# Side-chain recognition between a minibinder and an ASCH domain-containing protein

The target was an ASCH domain-containing protein from *Limosilactobacillus*.

Target sequence: MKALSLYPQNAAAVAWDEKLVEYRSWQTKYRGPVLICANARKTCGYLSGYGLCVMNLEGIYHFPDKTLGWRFSPFQTGKSYHIEPVPVKGRQRLFGVPDHLIQPVQWKRDGQTNDQEKHEWWANVYLPLIENR

Starting minibinder: MLSSEEKILERAIEHVRRVVEEIKARGDDGGENDEEFRQFLRFNRHFAKFFRDPRARRIFEEFLDEVEREFRA

Modelled complex:
Amino acid sequence: MKALSLYPQNAAAVAWDEKLVEYRSWQTKYRGPVLICANARKTCGYLSGYGLCVMNLEGIYHFPDKTLGWRFSPFQTGKSYHIEPVPVKGRQRLFGVPDHLIQPVQWKRDGQTNDQEKHEWWANVYLPLIENR
Amino acid sequence: MLSSEEKILERAIEHVRRVVEEIKARGDDGGENDEEFRQFLRFNRHFAKFFRDPRARRIFEEFLDEVEREFRA
């Protein structure tokens, strides 16, 4: 799967639907699944060095100042999802992570909202990884 | 308030307190502590929106307001 490294606070913002547009100076013709990774920068309160979620890259917006906005699908579409966090050494631009390392978190309960799942993922998965480091 | 949201609320409050103490303990290095605090606070105000119980949301938002006042004091 193609992967993209962000600062830990920005990776978290994507993983919790705060941020659906990532700003970059470079573009790609690729559209589809992208593994969102928090890079190794130690940042208080955020997980570092892990792939957190898969987001679907829907398009790239060209701003007047030549900045590029990479637009991702929100979790409500079902195209974006949390994973069992996978340790990832980030590289520049889009890089490869083997598909077999990427295991979706199971979202099996009917009627469970994405908001409930984000809270449960935070409490049971994300926060324990921070606390154990 | 739902039981799972009560547990999440308790953990979220504890986590915020711990992180803010870590940010304060690192000392000032050209305003990076203020930016880090603002980003973390913004994230947690967004996180508050995932509480379905409006009482839990209000409790967490009021807590974040207190944290913000203490950090700037």
């Amino acid at each position: 799967m193609k992967a993209l490294s962000l600062y830990p606070q920005n990776a978290a913002a994507v993983a919790w639907d705060e941020k659906l547009v990532e700003y970059r100076s470079w573009q790609t013709k690729y559209r589809g699944p992208v593994l969102i990774c928090a890079n190794a920068r130690k940042t208080c309160g955020y997980l570092s060095g892990y792939g957190l979620c898969v987001m679907n890259l829907e398009g790239i917006y060209h701003f007047p100042d030549k900045t590029l906005g990479w637009r991702f699908s929100p979790f409500q579409t079902g195209k974006s999802y949390h994973i069992e966090p996978v340790p990832v050494k980030g590289r520049q631009r889009l890089f490869g992570v083997p598909d077999h390392l990427i295991q979706p978190v199971q979202w099996k309960r009917d009627g469970q909202t994405n908001d409930q799942e984000k809270h449960e993922w935070w409490a049971n998965v994300y926060l324990p990884l921070i606390e154990n480091r | 308030m739902l039981s799972s949201e009560e547990k999440i609320l308790e953990r979220a409050i504890e986590h915020v307190r711990r992180v803010v103490e870590e940010i304060k303990a690192r000392g000032d290095d050209g305003g990076e502590n203020d930016e880090e605090f603002r980003q973390f606070l913004r994230f947690n105000r967004h996180f508050a929106k995932f509480f379905r119980d409006p009482r839990a949301r209000r409790i967490f938002e009021e807590f974040l307001d207190e944290v913000e006042r203490e950090f700037r004091a």

Everything said here about structures and binding comes from computational prediction, not from measurement.

## The aromatic face of helix 2

The first mutant, F47A+F50H, scored far below the starting design, which served as the template. Binder Phe47 had rested against target His119 and Trp122, and binder Phe50 against target Trp16, Asp115, Lys118 and His119. The mutant had no reliable binding geometry, probably because it lost nonpolar surface, although neither replacement could be blamed individually.

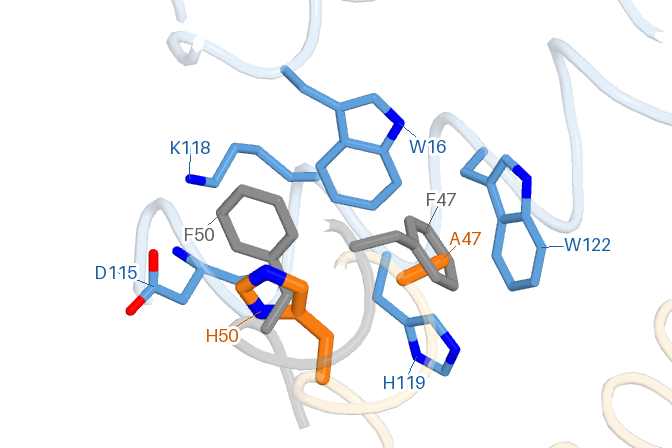
F47A+F50H near target Trp16, His119 and Trp122, with old side chains gray, new ones orange and target residues blue. Each close-up shows one of several predicted models, with close polar atoms joined by dashes; only those that persist from model to model count as bonds in the text.

F43Y+F51Q also ranked far lower, and its placement was uncertain. In the template, Phe43 lay against target Ala12, Trp16 and Tyr46, while Phe51, in the following loop, met target His119. Both replacements brought polar groups to positions that had made nonpolar contacts.

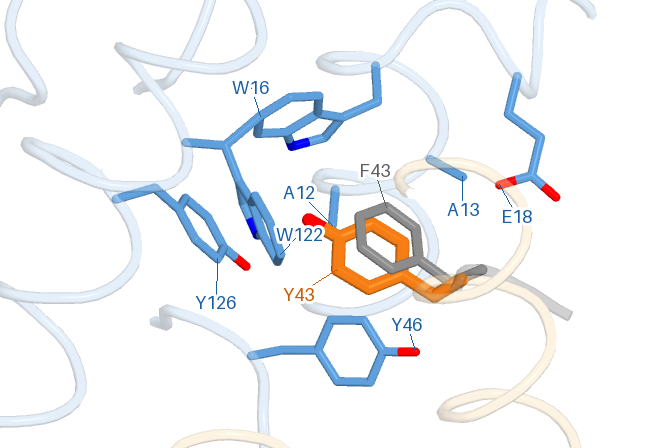
F43Y among target Ala12, Trp16 and Tyr46.

## Polar contacts and neighboring packing

R11N+E36Y was much less likely to bind, by the model, which found no convincing complex. Arg11 in binder helix 1 had packed against target Trp122 and Leu127, hydrogen-bonded to the Ala123 backbone and formed a salt bridge with Glu131. Short, neutral asparagine seemed unable to do all this. Binder Glu36 had only grazed target Thr43 and Cys44, but its replacement may also have mattered.

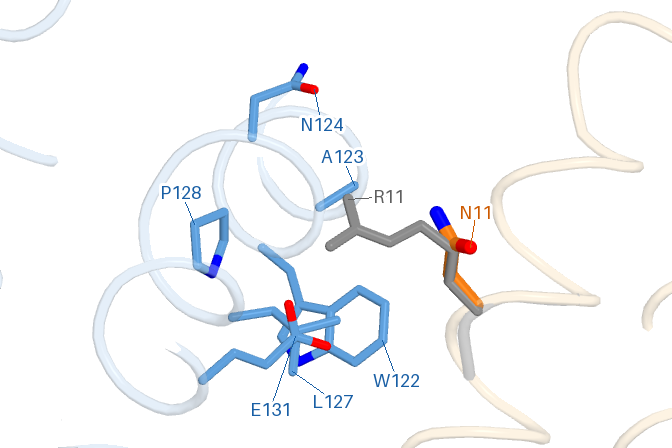
R11N, laid onto the template's pose, near target Trp122, Ala123, Leu127 and Glu131.

H46K+F50L was expected to reduce affinity. Binder His46 had hydrogen-bonded to the backbone of target Trp16 and Glu18, whereas lysine merely brushed Trp16. Binder Leu50 kept most of phenylalanine's partners but lost target Lys118, and helix 1 lost packing against target Trp122. A flexible lysine may have been a poor substitute for the ring's directed hydrogen bonds.

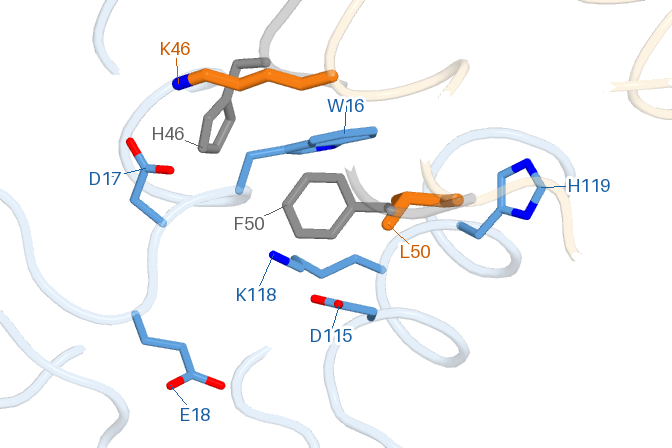
H46K+F50L beside target Trp16, Glu18, Lys118 and His119.

The helix 1 replacement V19A ranked lower than the template. Valine had covered Cys44 and Gly45 in a target loop, which alanine scarcely reached. Despite new contacts elsewhere, binder Ile8 and Arg11 also lost their packing against target Trp122, suggesting that valine's bulk helped seat the helix.

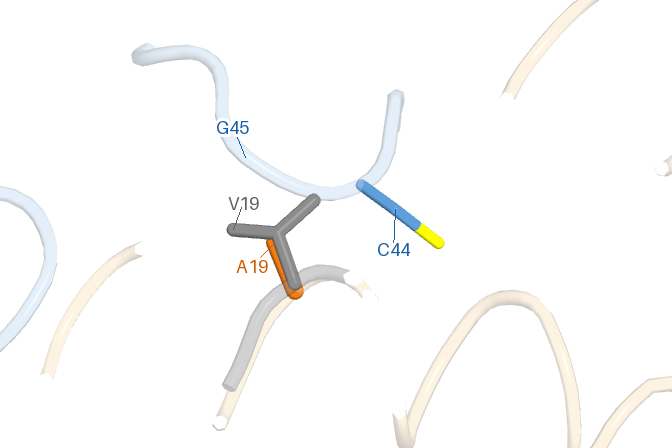
V19A opposite target Cys44 and Gly45.

## The surfaces around target Tyr46 and Trp16

F43Y alone was predicted to be very harmful. One added hydroxyl left the binder without a dependable pose, so the earlier pairing with F51Q had not been needed for that result. The patch formed by target Ala12, Trp16 and Tyr46 probably lacked room or a hydrogen-bond partner for it.

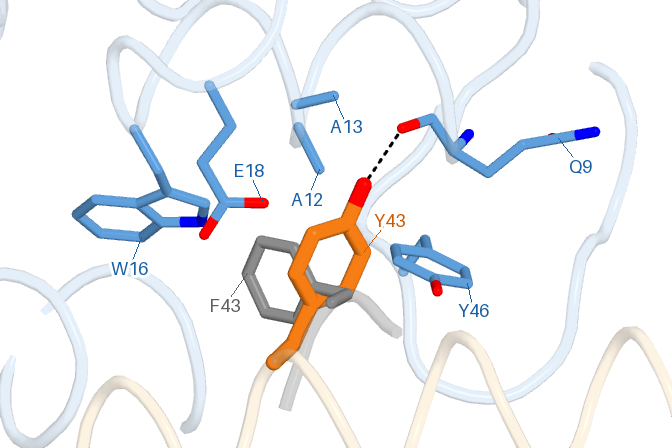
F43Y beside target Ala12, Ala13, Trp16 and Tyr46.

F40I scored far below the template. Phe40 in binder helix 2 had leaned on target Tyr46, and the mutant could not be placed with confidence. Isoleucine is also hydrophobic, so the flat ring's shape or reach apparently mattered.

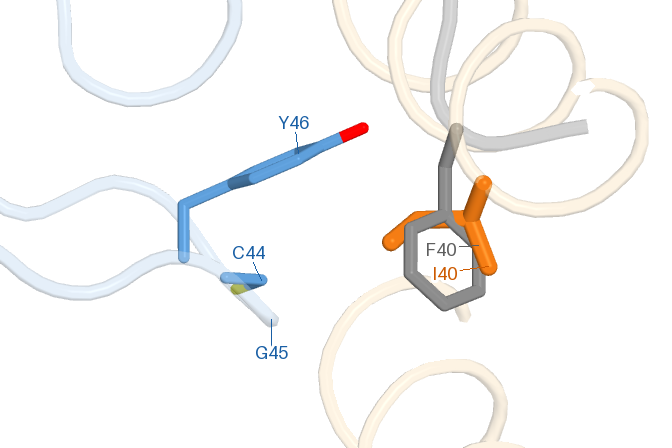
F40I next to target Cys44, Gly45 and Tyr46.

M1G+F50M scored above the template and took its place. Binder Met50 retained the contacts with target Trp16, Asp115, Lys118 and His119, and binder Glu22 gained one with target Cys44. Position 1 made no lasting contact before or after. Flexible methionine may have fitted its site better, but its contribution was not isolated.

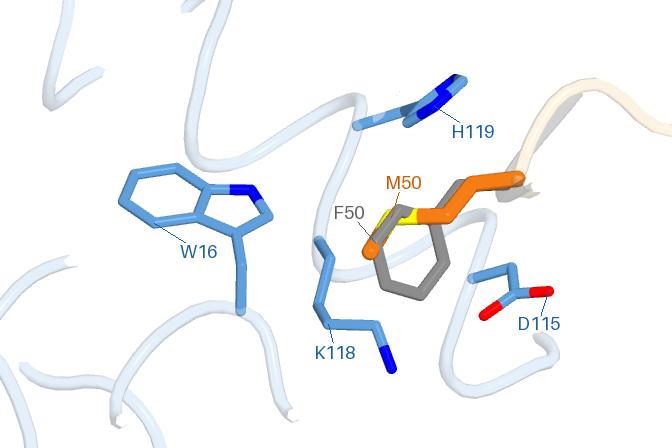
F50M among target Trp16, Asp115, Lys118 and His119.

A12L+F40L ranked far lower than this new template and yielded no trustworthy complex. Binder Ala12 had sat against target Trp122, where leucine may have been too large. Binder Phe40 had covered target Gly45 and Tyr46, and losing its ring could have hurt as in F40I.

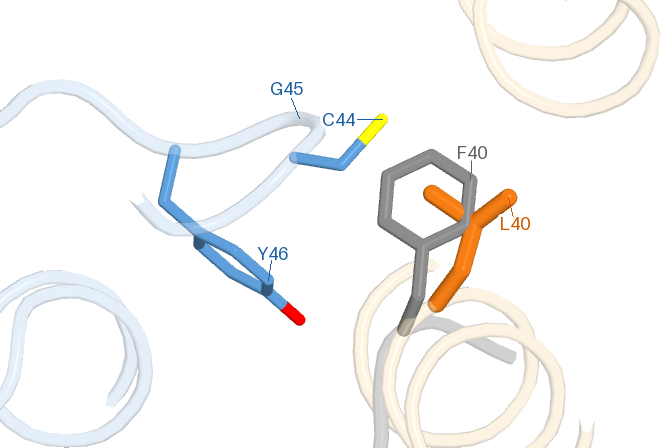
F40L facing target Cys44, Gly45 and Tyr46.

Q39E+F47N was expected to reduce affinity sharply, and no pose was well supported. Binder Gln39 had hydrogen-bonded to target Gln9, and binder Phe47 had packed against target His119 and Trp122. The added charge, the small polar amide facing aromatic rings, or both could have been responsible.

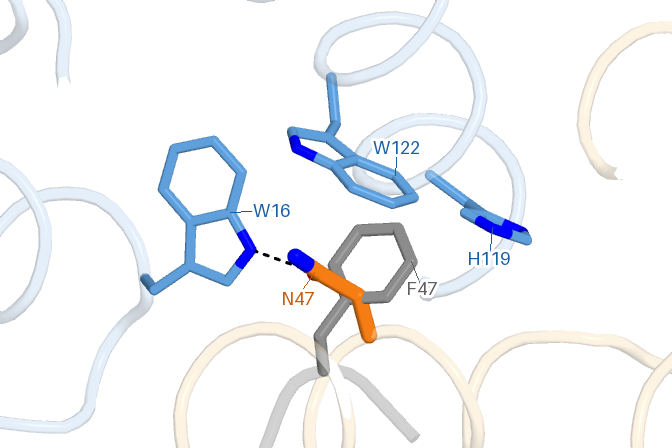
F47N near target Trp16, His119 and Trp122.

## Helix 3, beyond the contact surface

R72F was predicted to be helpful and was carried into the template. Neither arginine nor phenylalanine steadily touched the target from this helix 3 position, and binder Glu22 lost its contact with target Cys44. The contacts did not explain the gain.

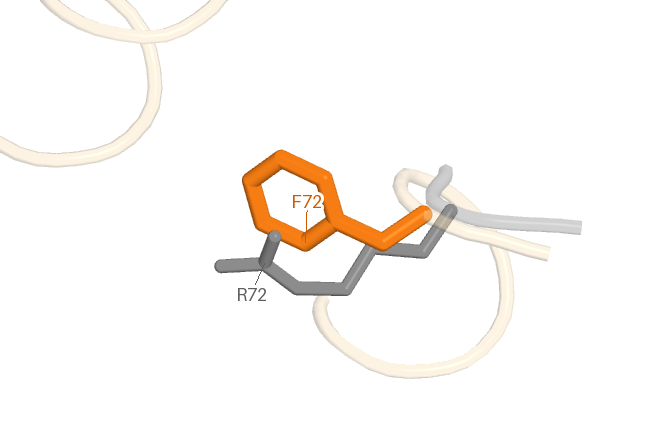
R72F, with no target residue close enough to be drawn.

## Around target Trp122 and the Cys44 loop

With A12N, the binder was much less likely to bind, by the model. Asparagine hydrogen-bonded to target Trp122, where alanine had simply packed, but binder Arg11 and His15 both lost their packing against that ring. The larger, polar side chain seemed to cost more in close fit than its hydrogen bond returned.

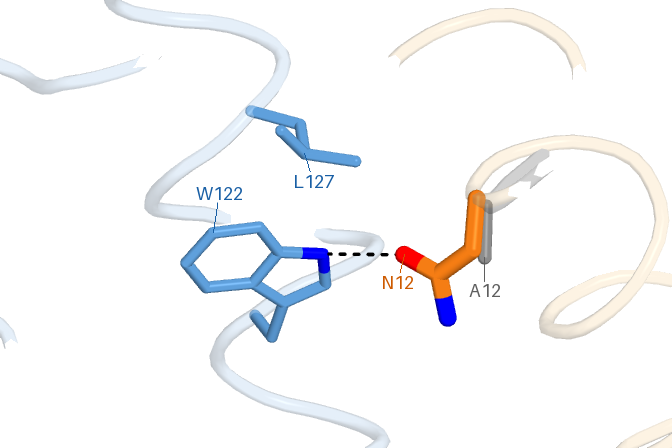
A12N beside target Trp122 and Leu127.

The charge reversal E36K, in helix 2, scored far below the template. In that template Glu36 hydrogen-bonded to the backbone of target Cys44, whereas lysine found no stable partner, although binder Arg26 now reached the same cysteine. The site probably favored a hydrogen-bond acceptor, which charged lysine cannot supply.

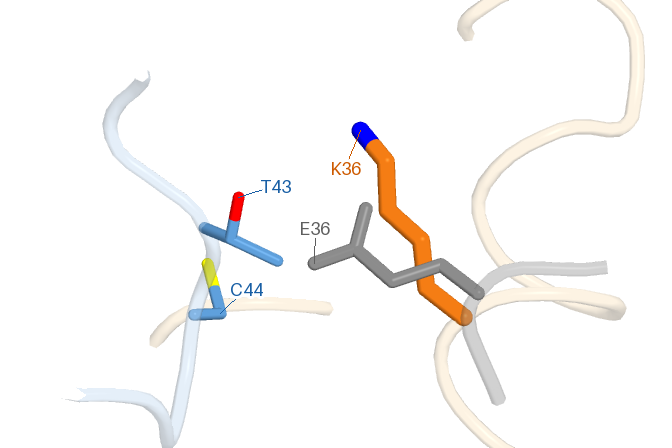
E36K near target Thr43 and Cys44.

F40M+R52Q ranked far lower, leaving the binder's position unresolved. Binder Phe40 had lain over target Gly45 and Tyr46, and binder Arg52, in a loop, against target Gln116. The result matched the earlier losses of the Phe40 ring, though this mutant alone could not separate the replacements.

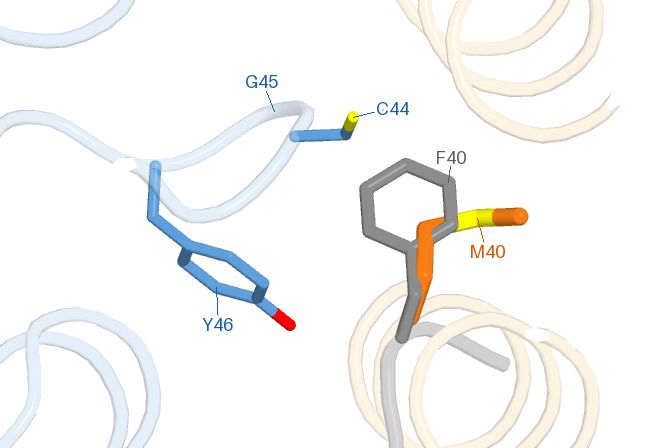
F40M alongside target Cys44, Gly45 and Tyr46.

F47L+R52Q was expected to enhance affinity and became the template. Binder Leu47 kept target Trp122 and exchanged His119 for Trp16, while binder Gln52 still met target Gln116. Binder Ile8 gained target Glu120 and Ala123, although binder Arg11 and His15 lost some contacts. Leucine may have let the helices settle differently while keeping the site nonpolar, but the credit belonged to the pair. The presence of R52Q here also pointed to F40M as the preceding mutant's liability.

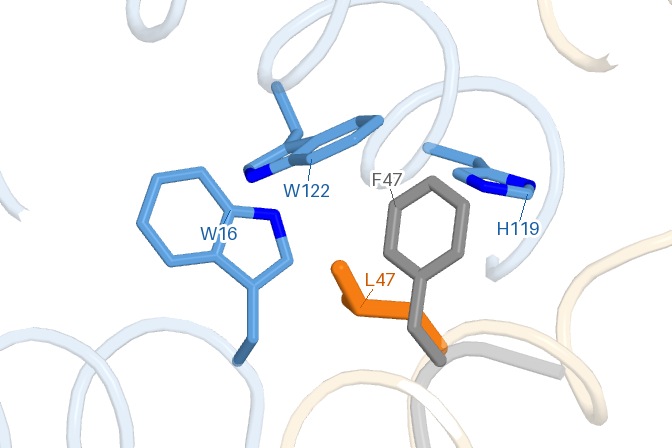
F47L among target Trp16, His119 and Trp122.

## Contacts with the target's glutamates

R11A+F43L was predicted to be strongly harmful. Binder Ala11 lost arginine's salt bridge to target Glu131 and its hydrogen bond to the Ala123 backbone. Binder Leu43 kept target Ala13, Trp16 and Tyr46 but traded target Ala12 for Glu18. Either the missing polar links or the smaller hydrophobic group could have caused the drop.

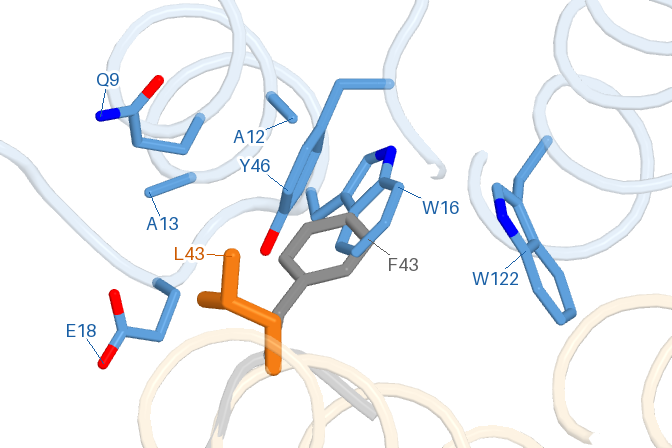
F43L near target Ala12, Ala13, Trp16, Glu18 and Tyr46.

S4V+F51Y ranked about level with the template and was not kept. In helix 1, valine replaced serine's hydrogen bond to target Glu120 with packing, while binder Tyr51 met target His119 as phenylalanine had. A hydroxyl thus appeared tolerable at position 51, unlike position 43.

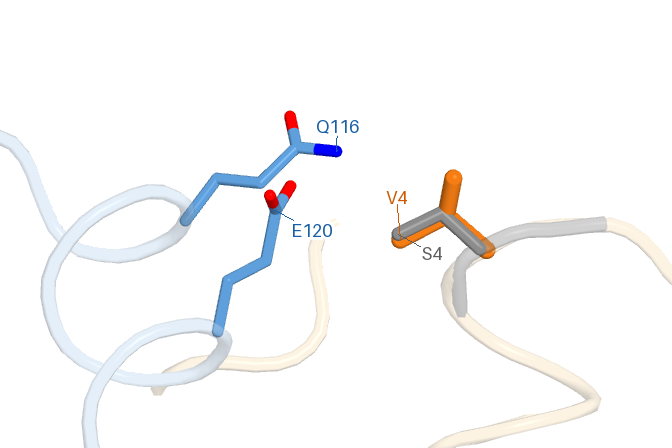
S4V beside target Gln116 and Glu120.

## The interface as a whole

The best design carried M1G+F47L+F50M+R52Q+R72F and scored far above the start, with a confidently predicted interface.

Final sequence: GLSSEEKILERAIEHVRRVVEEIKARGDDGGENDEEFRQFLRFNRHLAKMFQDPRARRIFEEFLDEVEREFFA

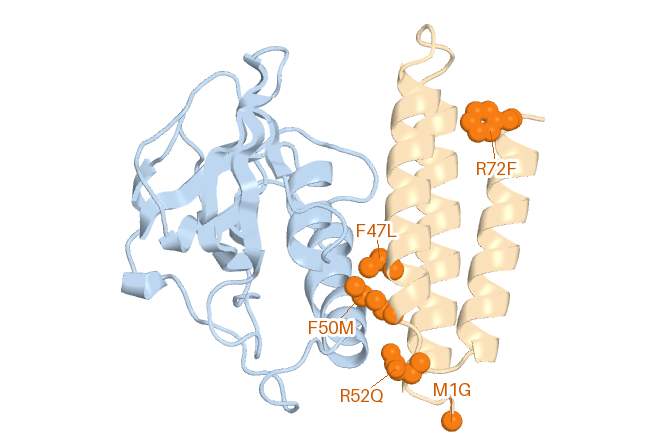
The final complex, with the target pale blue, the binder pale orange and side chains that differ from the start as orange spheres.

The predictions favored a nonpolar face on binder helix 2, with phenylalanine at positions 40 and 43 against target Tyr46 and the adjoining Trp16 patch. Positions 47 and 50 did not need rings: leucine between target Trp16 and Trp122, and methionine between Trp16 and His119, suited the best design. On helix 1, they favored a small alanine at 12 against target Trp122 and valine's bulk at 19 against the Cys44 loop.

Around this core, the preferred designs kept Glu36 near that loop, Arg11 paired with target Glu131, and His46 bonded to the target backbone, although the evidence for the latter two came only from double mutants. The changes to avoid, by the model, were removing the ring at 40, adding polarity at 12 or 43, shrinking 19, reversing the charge at 36 and, less certainly, placing a small or polar residue at 47.